Client: My target is a pyridoxamine 5'-phosphate oxidase family protein from the Terrabacteria group.

Target sequence: MTDRIKPEDMKKFETSYKIGLVATRGKSGDPHISLLTTIMAKSNTEMMFGKFIVGESKDNLLCDPKAGFLIMSLEKEFWTGKMVYTHVLTNGEDYDLYNRQPIYRYNSYLGIDSVYYFDLFGISDRRKLDMAGIVANSLRIMLVRGRYKQSRSQGAMKPWALKLMKKMDTLAFLSYVDKDGYPLIIPCIQLQAADSDTLVLSNAPYKAELSEIPVGERVAVFGANLKFESVLLKGMFSGFKGGIATVKIDRVYNSMPPKHGYIFEATT

Starting minibinder: SLLEELEKEGKKVVKSGSDEAFKKYVSRVMGIMKKLQEQGLYDEEMRKLSRILMEVFYEFGIKKEELAQ

Modelled complex:
């Protein structure tokens, strides 16, 4: 990672169509992923995003300002990075920039409520999404996931979420908190549900990044499709055995309207 | 059905480009969703309503951007 955005990449971080994800960490230590397509570069060393309503990610930033991000273009290029929250504004030039654009003006609550600011700590080079690796590993997981069905279930994922996470064309992203306390985001599109409480993933593509996840680590998995369905799943990462790992889900979070919040939490 | 009605009305709102029609529609759908959430009813119904509302947000933004050109 470098500490500056390359000049040739700055245009990719403008307010155009893209996938934007921000990961934060709360008091529990669990990573949390939010879909925030308003994320952009303010300068080659500063990031910002506009937010419509308050959710867990704001509370997390007040608790721990270390954040991660992933930006993916429609051309299937992506960047991952680390940033540090500095402040929030509810007015000013950037606030006006967001709110005069119709696509941001006419969303959830008739515009952006606030603009969150970050110092860039590190950003990856531009990477291409490994489509061949994703397809191969998605097929592998589809064939083996039945072996990981549990005999007992708490019903963490309701039928709609389970259906979403079983489809091969669902986008999936995994976050864990690294050694330096940053919630990193890794594309994990091959990941699929085995049952309502269990996710299954291979160690590829992005083997180098996935291999760094400690056994027993708390992870968050964000699943979304292009039909405005999404779910955030939290649980424990098993570690890779024979190139396959599971996540045992114990918390499920809704980021869709009308209100953000947990819709399942396992009892202790 | 109510979901089919709300989906059809959403398309009319987008076509109209009217800020007033948009605000009224959003208020209605959000009101229904909040009532269901308070009652703990029908996570499936809530999700479908959320999807319909998100589609209207997206399409209306595009419509307004086109009208501004």
């Amino acid at each position: 990672m470098t500490d500056r955005i390359k000049p040739e990449d700055m245009k990719k971080f403008e307010t155009s169509y893209k996938i934007g994800l921000v990961a934060t960490r709360g008091k529990s230590g669990d990573p949390h992923i939010s879909l925030l397509t308003t994320i952009m570069a303010k300068s080659n060393t500063e990031m910002m995003f506009g937010k419509f309503i308050v959710g867990e990610s704001k509370d997390n930033l007040l608790c721990d300002p270390k954040a991660g991000f992933l930006i993916m273009s429609l051309e299937k290029e992506f960047w991952t990075g680390k940033m540090v929250y500095t402040h929030v504004l509810t007015n000013g030039e950037d606030y006006d920039l967001y709110n005069r654009q119709p696509i941001y003006r006419y969303n959830s609550y008739l515009g952006i409520d606030s603009v969150y600011y970050f110092d860039l700590f590190g950003i990856s080079d531009r990477r291409k999404l490994d489509m061949a690796g994703i397809v191969a590993n998605s097929l592998r997981i589809m064939l083996v996931r039945g072996r990981y069905k549990q005999s007992r279930s708490q019903g963490a994922m309701k039928p709609w979420a389970l259906k979403l996470m079983k489809k091969m064309d669902t986008l999936a992203f995994l976050s864990y908190v690294d050694k330096d306390g940053y919630p990193l985001i890794i594309p994990c599109i091959q990941l699929q549900a085995a049952d309502s409480d269990t996710l299954v993933l291979s160690n590829a593509p992005y083997k180098a990044e996935l291999s760094e996840i400690p056994v027993g680590e708390r992870v968050a998995v964000f699943g979304a499709n292009l039909k405005f369905e999404s779910v955030l799943l939290k649980g424990m990462f098993s570690g890779f055995k024979g190139g396959i790992a599971t996540v045992k889900i114990d918390r499920v979070y809704n980021s869709m309207p009308p209100k953000h919040g947990y819709i399942f939490e396992a009892t202790t | 059905s109510l979901l089919e009605e709300l989906e059809k009305e959403g398309k009319k709102v987008v076509k109209s480009g009217s800020d007033e029609a948009f605000k009224k529609y959003v208020s209605r759908v959000m009101g229904i969703m909040k009532k269901l959430q308070e009652q703990g009813l029908y996570d499936e119904e809530m999700r479908k309503l959320s999807r319909i509302l998100m589609e209207v947000f997206y399409e209306f933004g595009i419509k307004k951007e086109e009208l501004a050109q």

Consultant: The structures and effects I describe are a structural model's predictions, unverified by experiment.

Client: So if I introduce K34->Y/K64->E into the binder, does predicted binding go down?

Consultant: Yes, it drops. The binder's K34 only grazes target P258, while its K64 rests against target Y106. The variant has no reliable placement on the target, so its contacts are unknown and neither substitution can be singled out.

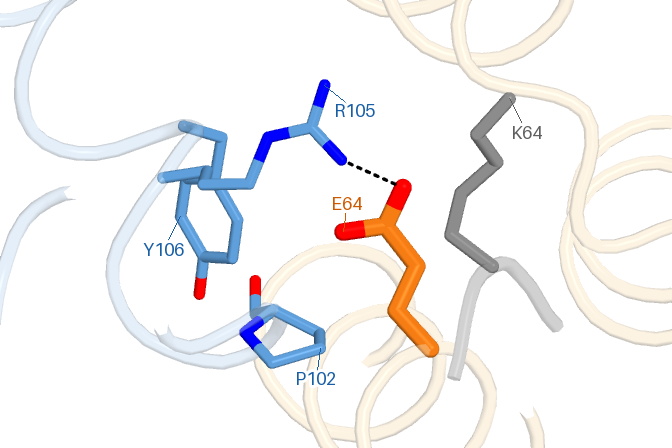
Binder K64->E beside target P102, R105 and Y106, with the old side chain gray, the new one orange and target residues blue. Each close-up shows one of several predicted models, with close polar atoms joined by dashes; the text goes by what most predictions agree on, which may be fewer bonds.

Client: Which direction does predicted binding move with Q37->R/K64->R?

Consultant: Downward. In the baseline, Q37 brushes target P258 and K259. An arginine there might be repelled by that lysine, but K64 changes too, and the variant's position is too uncertain to tell.

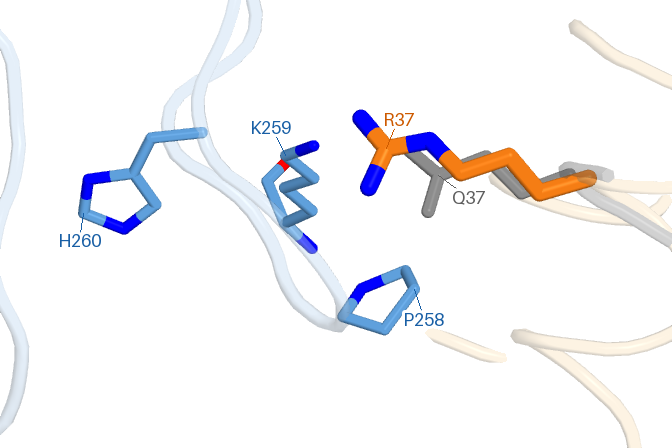
Q37->R, overlaid on the earlier design's pose, near target P258, K259 and H260.

Client: Does the Q37->M/E65->G variant enhance binding in the model?

Consultant: No, predicted binding is essentially unaltered. Methionine lies more fully against target P258 and K259 than glutamine does, while glycine gives up most of E65's contact with target P102. A gain and a loss may cancel, or neither may matter much.

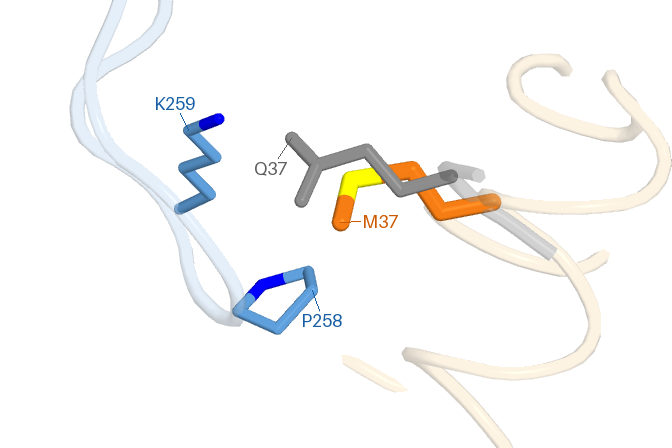
Q37->M beside target P258 and K259.

Client: Might you tell me if G61->F is expected to make this a weaker binder?

Consultant: Yes, a weaker binder, with no dependable bound arrangement. G61, on the binder's third helix, sits just within reach of target P102, I103 and Y106. I infer that a phenyl ring needs more room than that gap offers.

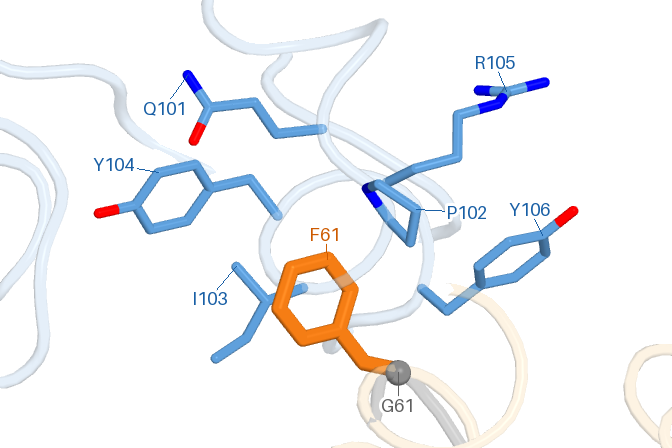
G61->F, overlaid on the earlier design's pose, near target P102, I103 and Y106.

Client: Could F60->Y/K64->L give the binder a tighter predicted hold?

Consultant: No, a looser hold. Both original side chains lean on target Y106, so adding a hydroxyl to one and shortening the other may disturb a shared contact. The model cannot place this variant convincingly, so that remains a guess.

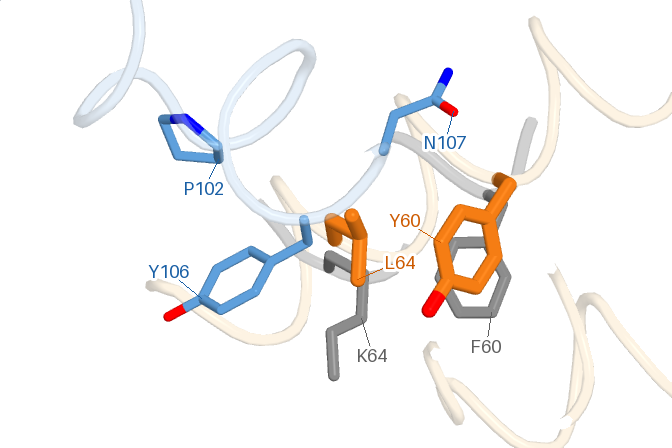
F60->Y/K64->L near target P102, Y106 and N107.

Client: If I introduce K64->Y/E65->W, does computed binding go down?

Consultant: Yes, it falls. Flexible, charged side chains that meet target Y106 and P102 become bulky rings, which may fit poorly, though no trustworthy pose emerges to show it. Every K64 replacement so far fares worse, but always alongside another substitution.

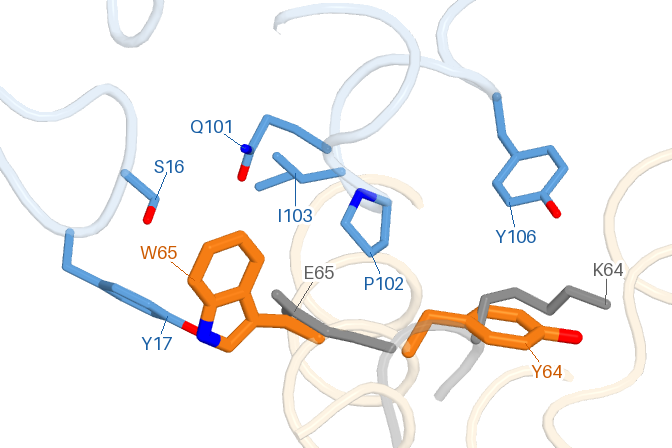
K64->Y/E65->W near target P102, I103 and Y106.

Client: Which way does predicted binding move with E55->M/F57->Q?

Consultant: Nowhere; it stays about flat. M55 touches target F228 as E55 does. F57 lies against target N107 and S108; glutamine keeps the N107 contact and hydrogen-bonds to S108, including its backbone. Binder F22 also gains contact with N107, and binder V26 with S108. Glutamine looks suited to this polar loop, yet the pair brings no net benefit, so the starting design remains the baseline.

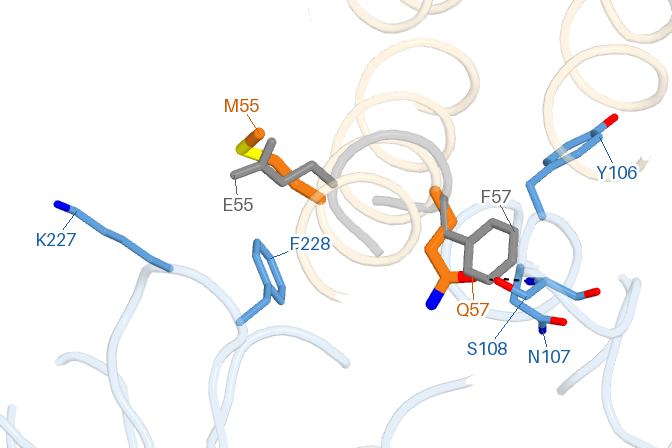
E55->M/F57->Q beside target N107, S108 and F228.

Client: Does R47->N/R51->Q enhance modelled binding?

Consultant: No, it reduces it. Both arginines form salt bridges with target E229; R47 also lies along target W160 and M256, and R51 along target K227. Shorter, neutral amides cannot make those bridges. That may matter, but without a credible pose I cannot say either arginine is essential.

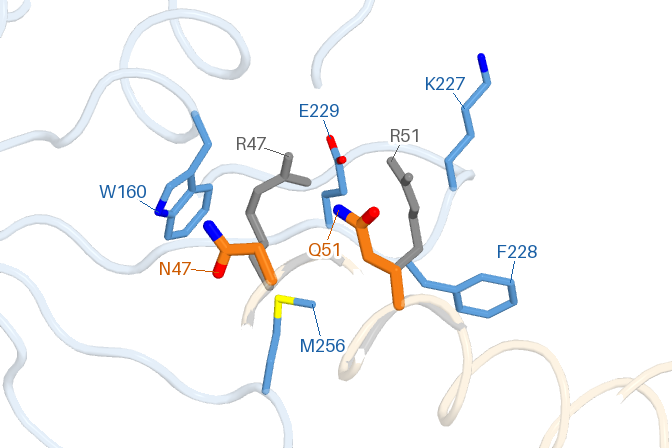
R47->N/R51->Q, overlaid on the earlier design's pose, near target W160, K227 and E229.

Client: I wonder whether Q37->R/D43->Q makes this a weaker binder in the predictions.

Consultant: Yes, weaker, and its placement is unresolved. D43, in a binder loop, touches target K158, and glutamine removes a negative charge beside that lysine. Q37->R again brings positive charge toward target K259. Both variants containing it lose ground, which casts suspicion on it without isolating it.

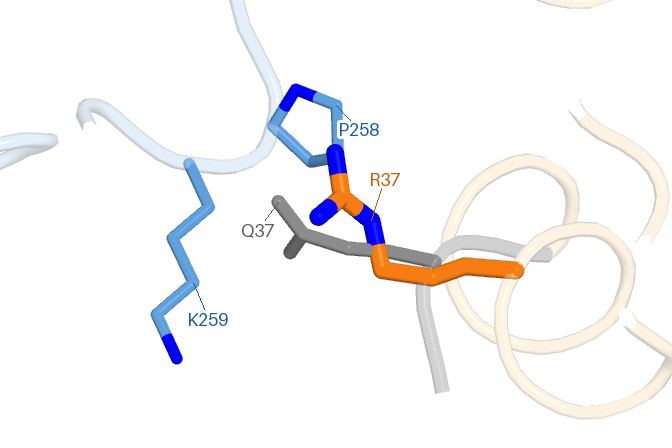
Q37->R beside target P258 and K259.

Client: Could R47->V/F57->Q give a tighter hold in the model?

Consultant: Yes, a far tighter predicted hold, and this becomes the baseline. Valine gives up the salt bridge to target E229 and the contact with M256, but still touches W160 and E229. Q57 again hydrogen-bonds to target S108, with binder F22 and V26 meeting the same loop, and binder Y42 now reaches target N254. A compact hydrophobic residue may sit better against W160. Since F57->Q brings no gain when paired with E55->M, valine is a plausible contributor, but the two may need each other.

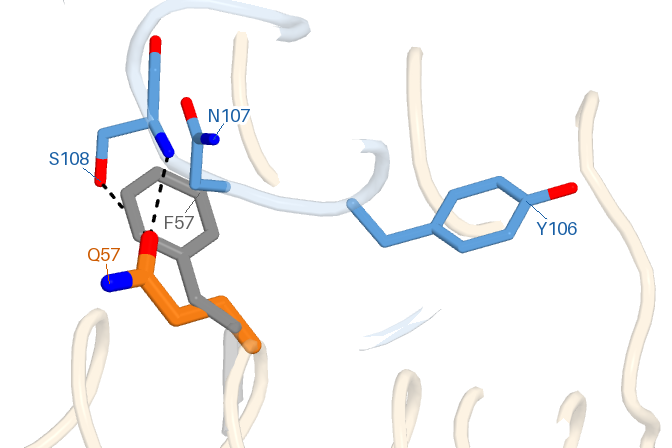
F57->Q beside target Y106, N107 and S108.

Client: So if I add M30->S/E55->F, does predicted binding go down?

Consultant: Yes, it drops sharply. M30, on the binder's second helix, spans target Y109 and P258, whereas little serine makes no lasting contact. F55 retains the contact with target F228. Losing methionine's hydrophobic reach is the likelier cause, though the phenylalanine could share the blame.

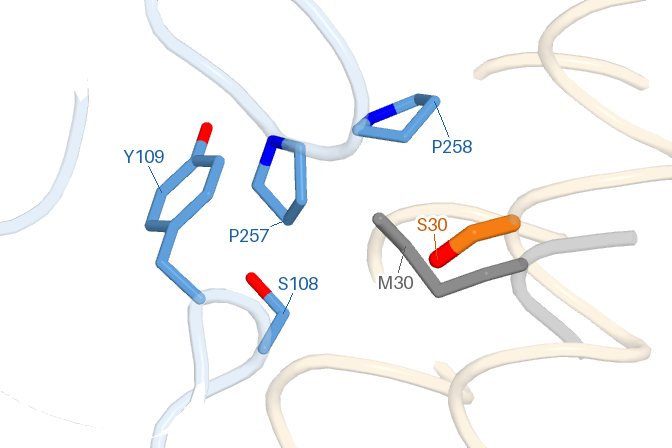
M30->S near target S108, Y109, P257 and P258.

Client: Which direction does computed binding move with K34->E/E44->R?

Consultant: Downward. Position 34 touches target P258 as either lysine or glutamate. Arginine at 44 loses a faint contact with target W160, and binder Y42 no longer rests against target N254. Both substitutions reverse a charge, but these modest contact changes do not clearly explain the decline.

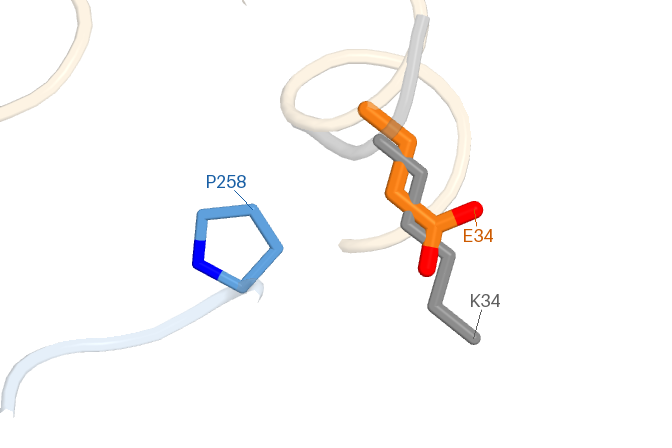
K34->E beside target P258.

Client: Does the F22->W/Y58->M variant enhance predicted binding?

Consultant: No, it is about the same. Tryptophan keeps F22's contacts with target Y106 and N107 but loses L110. Methionine keeps Y58's contact with target F228 but loses I103. Binder Y42 also loses a hydrogen bond to target N254. These positions seem to tolerate other large, hydrophobic side chains, at least together.

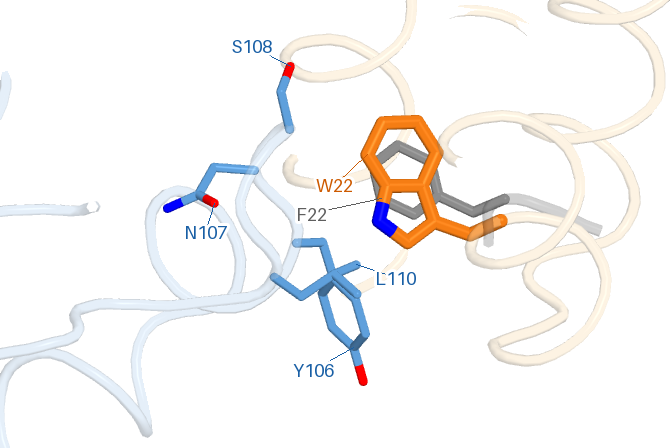
F22->W near target Y106, N107, S108 and L110.

Client: Can you tell me if M46->Y is expected to make this a weaker binder?

Consultant: Not weaker; much stronger, in fact, and it is the new baseline. M46, on the third helix, only skims target P258. Tyrosine lies against target N254 and M256, and hydrogen-bonds to N254 and the backbone of M256 and P257. Binder M30 gains target P257, and binder Q37 bonds to the backbone of target K259. Binder M33 loses its P258 contact and Y42 its hydrogen bond to N254, but binder R51's close approach to the like-charged target K227 also goes.

This substitution comes alone, so it earns the credit. I infer that the ring fills underused space while its hydroxyl reaches the target's polar groups.

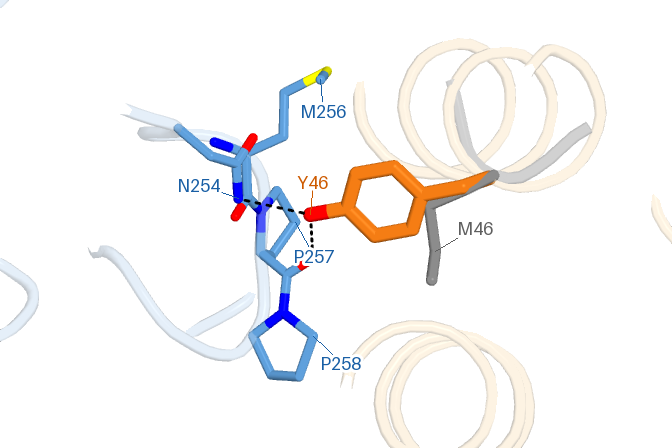
M46->Y beside target N254, M256, P257 and P258.

Client: Could Y42->L/F60->Y tighten the predicted hold?

Consultant: No, it loosens it. Leucine keeps the loop's backbone hydrogen bond to target W160 and its contact with I263, but no longer reaches N254. Binder Y46 also stops resting against N254. Y60 meets target Y106 as F60 does. Thinner packing around N254 may be responsible, although F60->Y also appears in an earlier weaker variant.

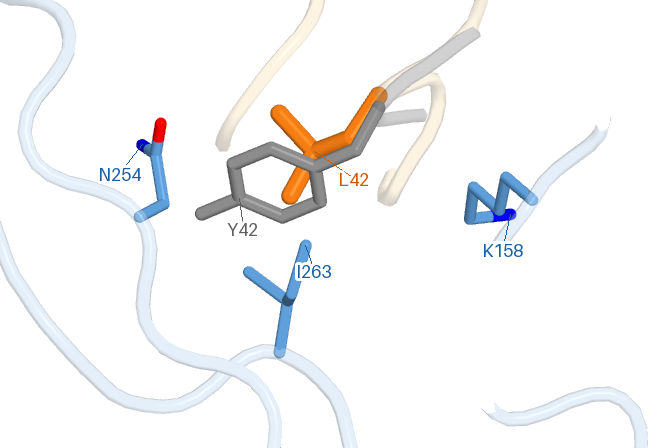
Y42->L near target K158, N254 and I263.

Client: If I introduce G61->A/A68->E, does modelled binding go down?

Consultant: No, it holds roughly steady. Alanine's methyl group nestles against target P102 and I103, which glycine hardly reaches, and binder Y58 gains contact with I103. E68 forms a salt bridge with target R105, where A68 has no stable contact. The additions bring no clear gain, perhaps because exposed salt bridges often contribute little, so the baseline stays.

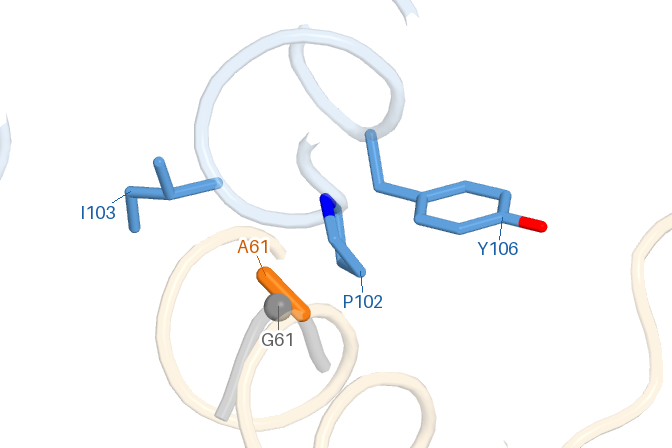
G61->A beside target P102, I103 and Y106.

Client: Which direction does predicted binding move with S50->N/G61->A?

Consultant: Upward, and both substitutions are kept. Asparagine preserves serine's contact with target M256 and adds a hydrogen bond to the backbone of target F228. A61 again meets target P102 and I103, and binder Y58 gains I103, while binder K64 loses a contact with P102. Since G61->A is neutral alongside A68->E, asparagine's longer polar reach plausibly helps, though no variant tests it alone.

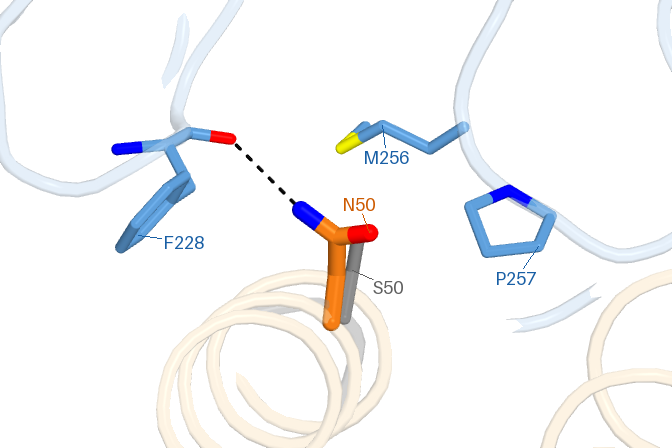
S50->N beside target F228, M256 and P257.

Client: Which design comes out best overall?

Consultant: That last one, carrying M46->Y/R47->V/S50->N/F57->Q/G61->A. It is predicted to bind far better than the start, and the model is confident about its interface.

Final sequence: SLLEELEKEGKKVVKSGSDEAFKKYVSRVMGIMKKLQEQGLYDEEYVKLNRILMEVQYEFAIKKEELAQ

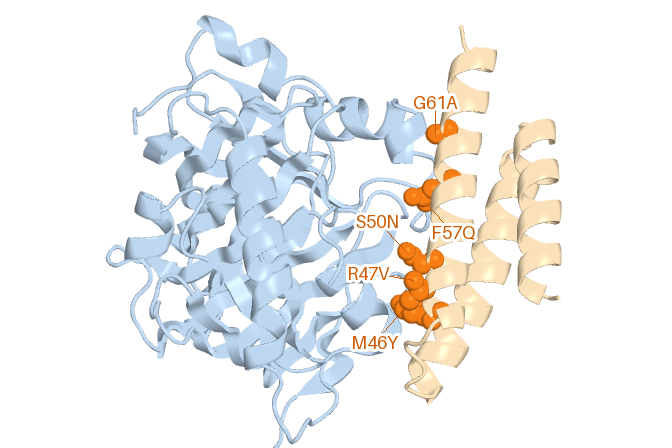
The whole final complex, with the target pale blue, the binder pale orange and side chains that differ from the start as orange spheres.

Client: What does this target want from a binder?

Consultant: The predictions favor close packing combined with hydrogen bonds to the target's backbone. The clearest case is tyrosine at binder position 46, against the target stretch from N254 to P257. Nearby, they favor an aromatic Y42 beside target N254 and I263, a compact V47 against W160, and an amide at 50 that reaches the backbone of F228. At 30, a long hydrophobic side chain links target Y109 with P257 and P258.

Along the target loop from Y106 to L110, they favor glutamine at 57 for bonding to S108, with binder D19, F22, F60 and K64 retained around Y106. Position 61 suits a small residue facing target P102 and I103. Apart from Y46, these preferences rest on paired substitutions or on contacts alone.

The predictions disfavor a bulky ring at 61 and, less certainly, serine at 30, leucine at 42, arginine at 37, tyrosine at 60, replacing K64, swapping both R47 and R51 for amides, or reversing the charges at 34 and 44 together. Extra contacts or a new salt bridge do not by themselves ensure stronger predicted binding.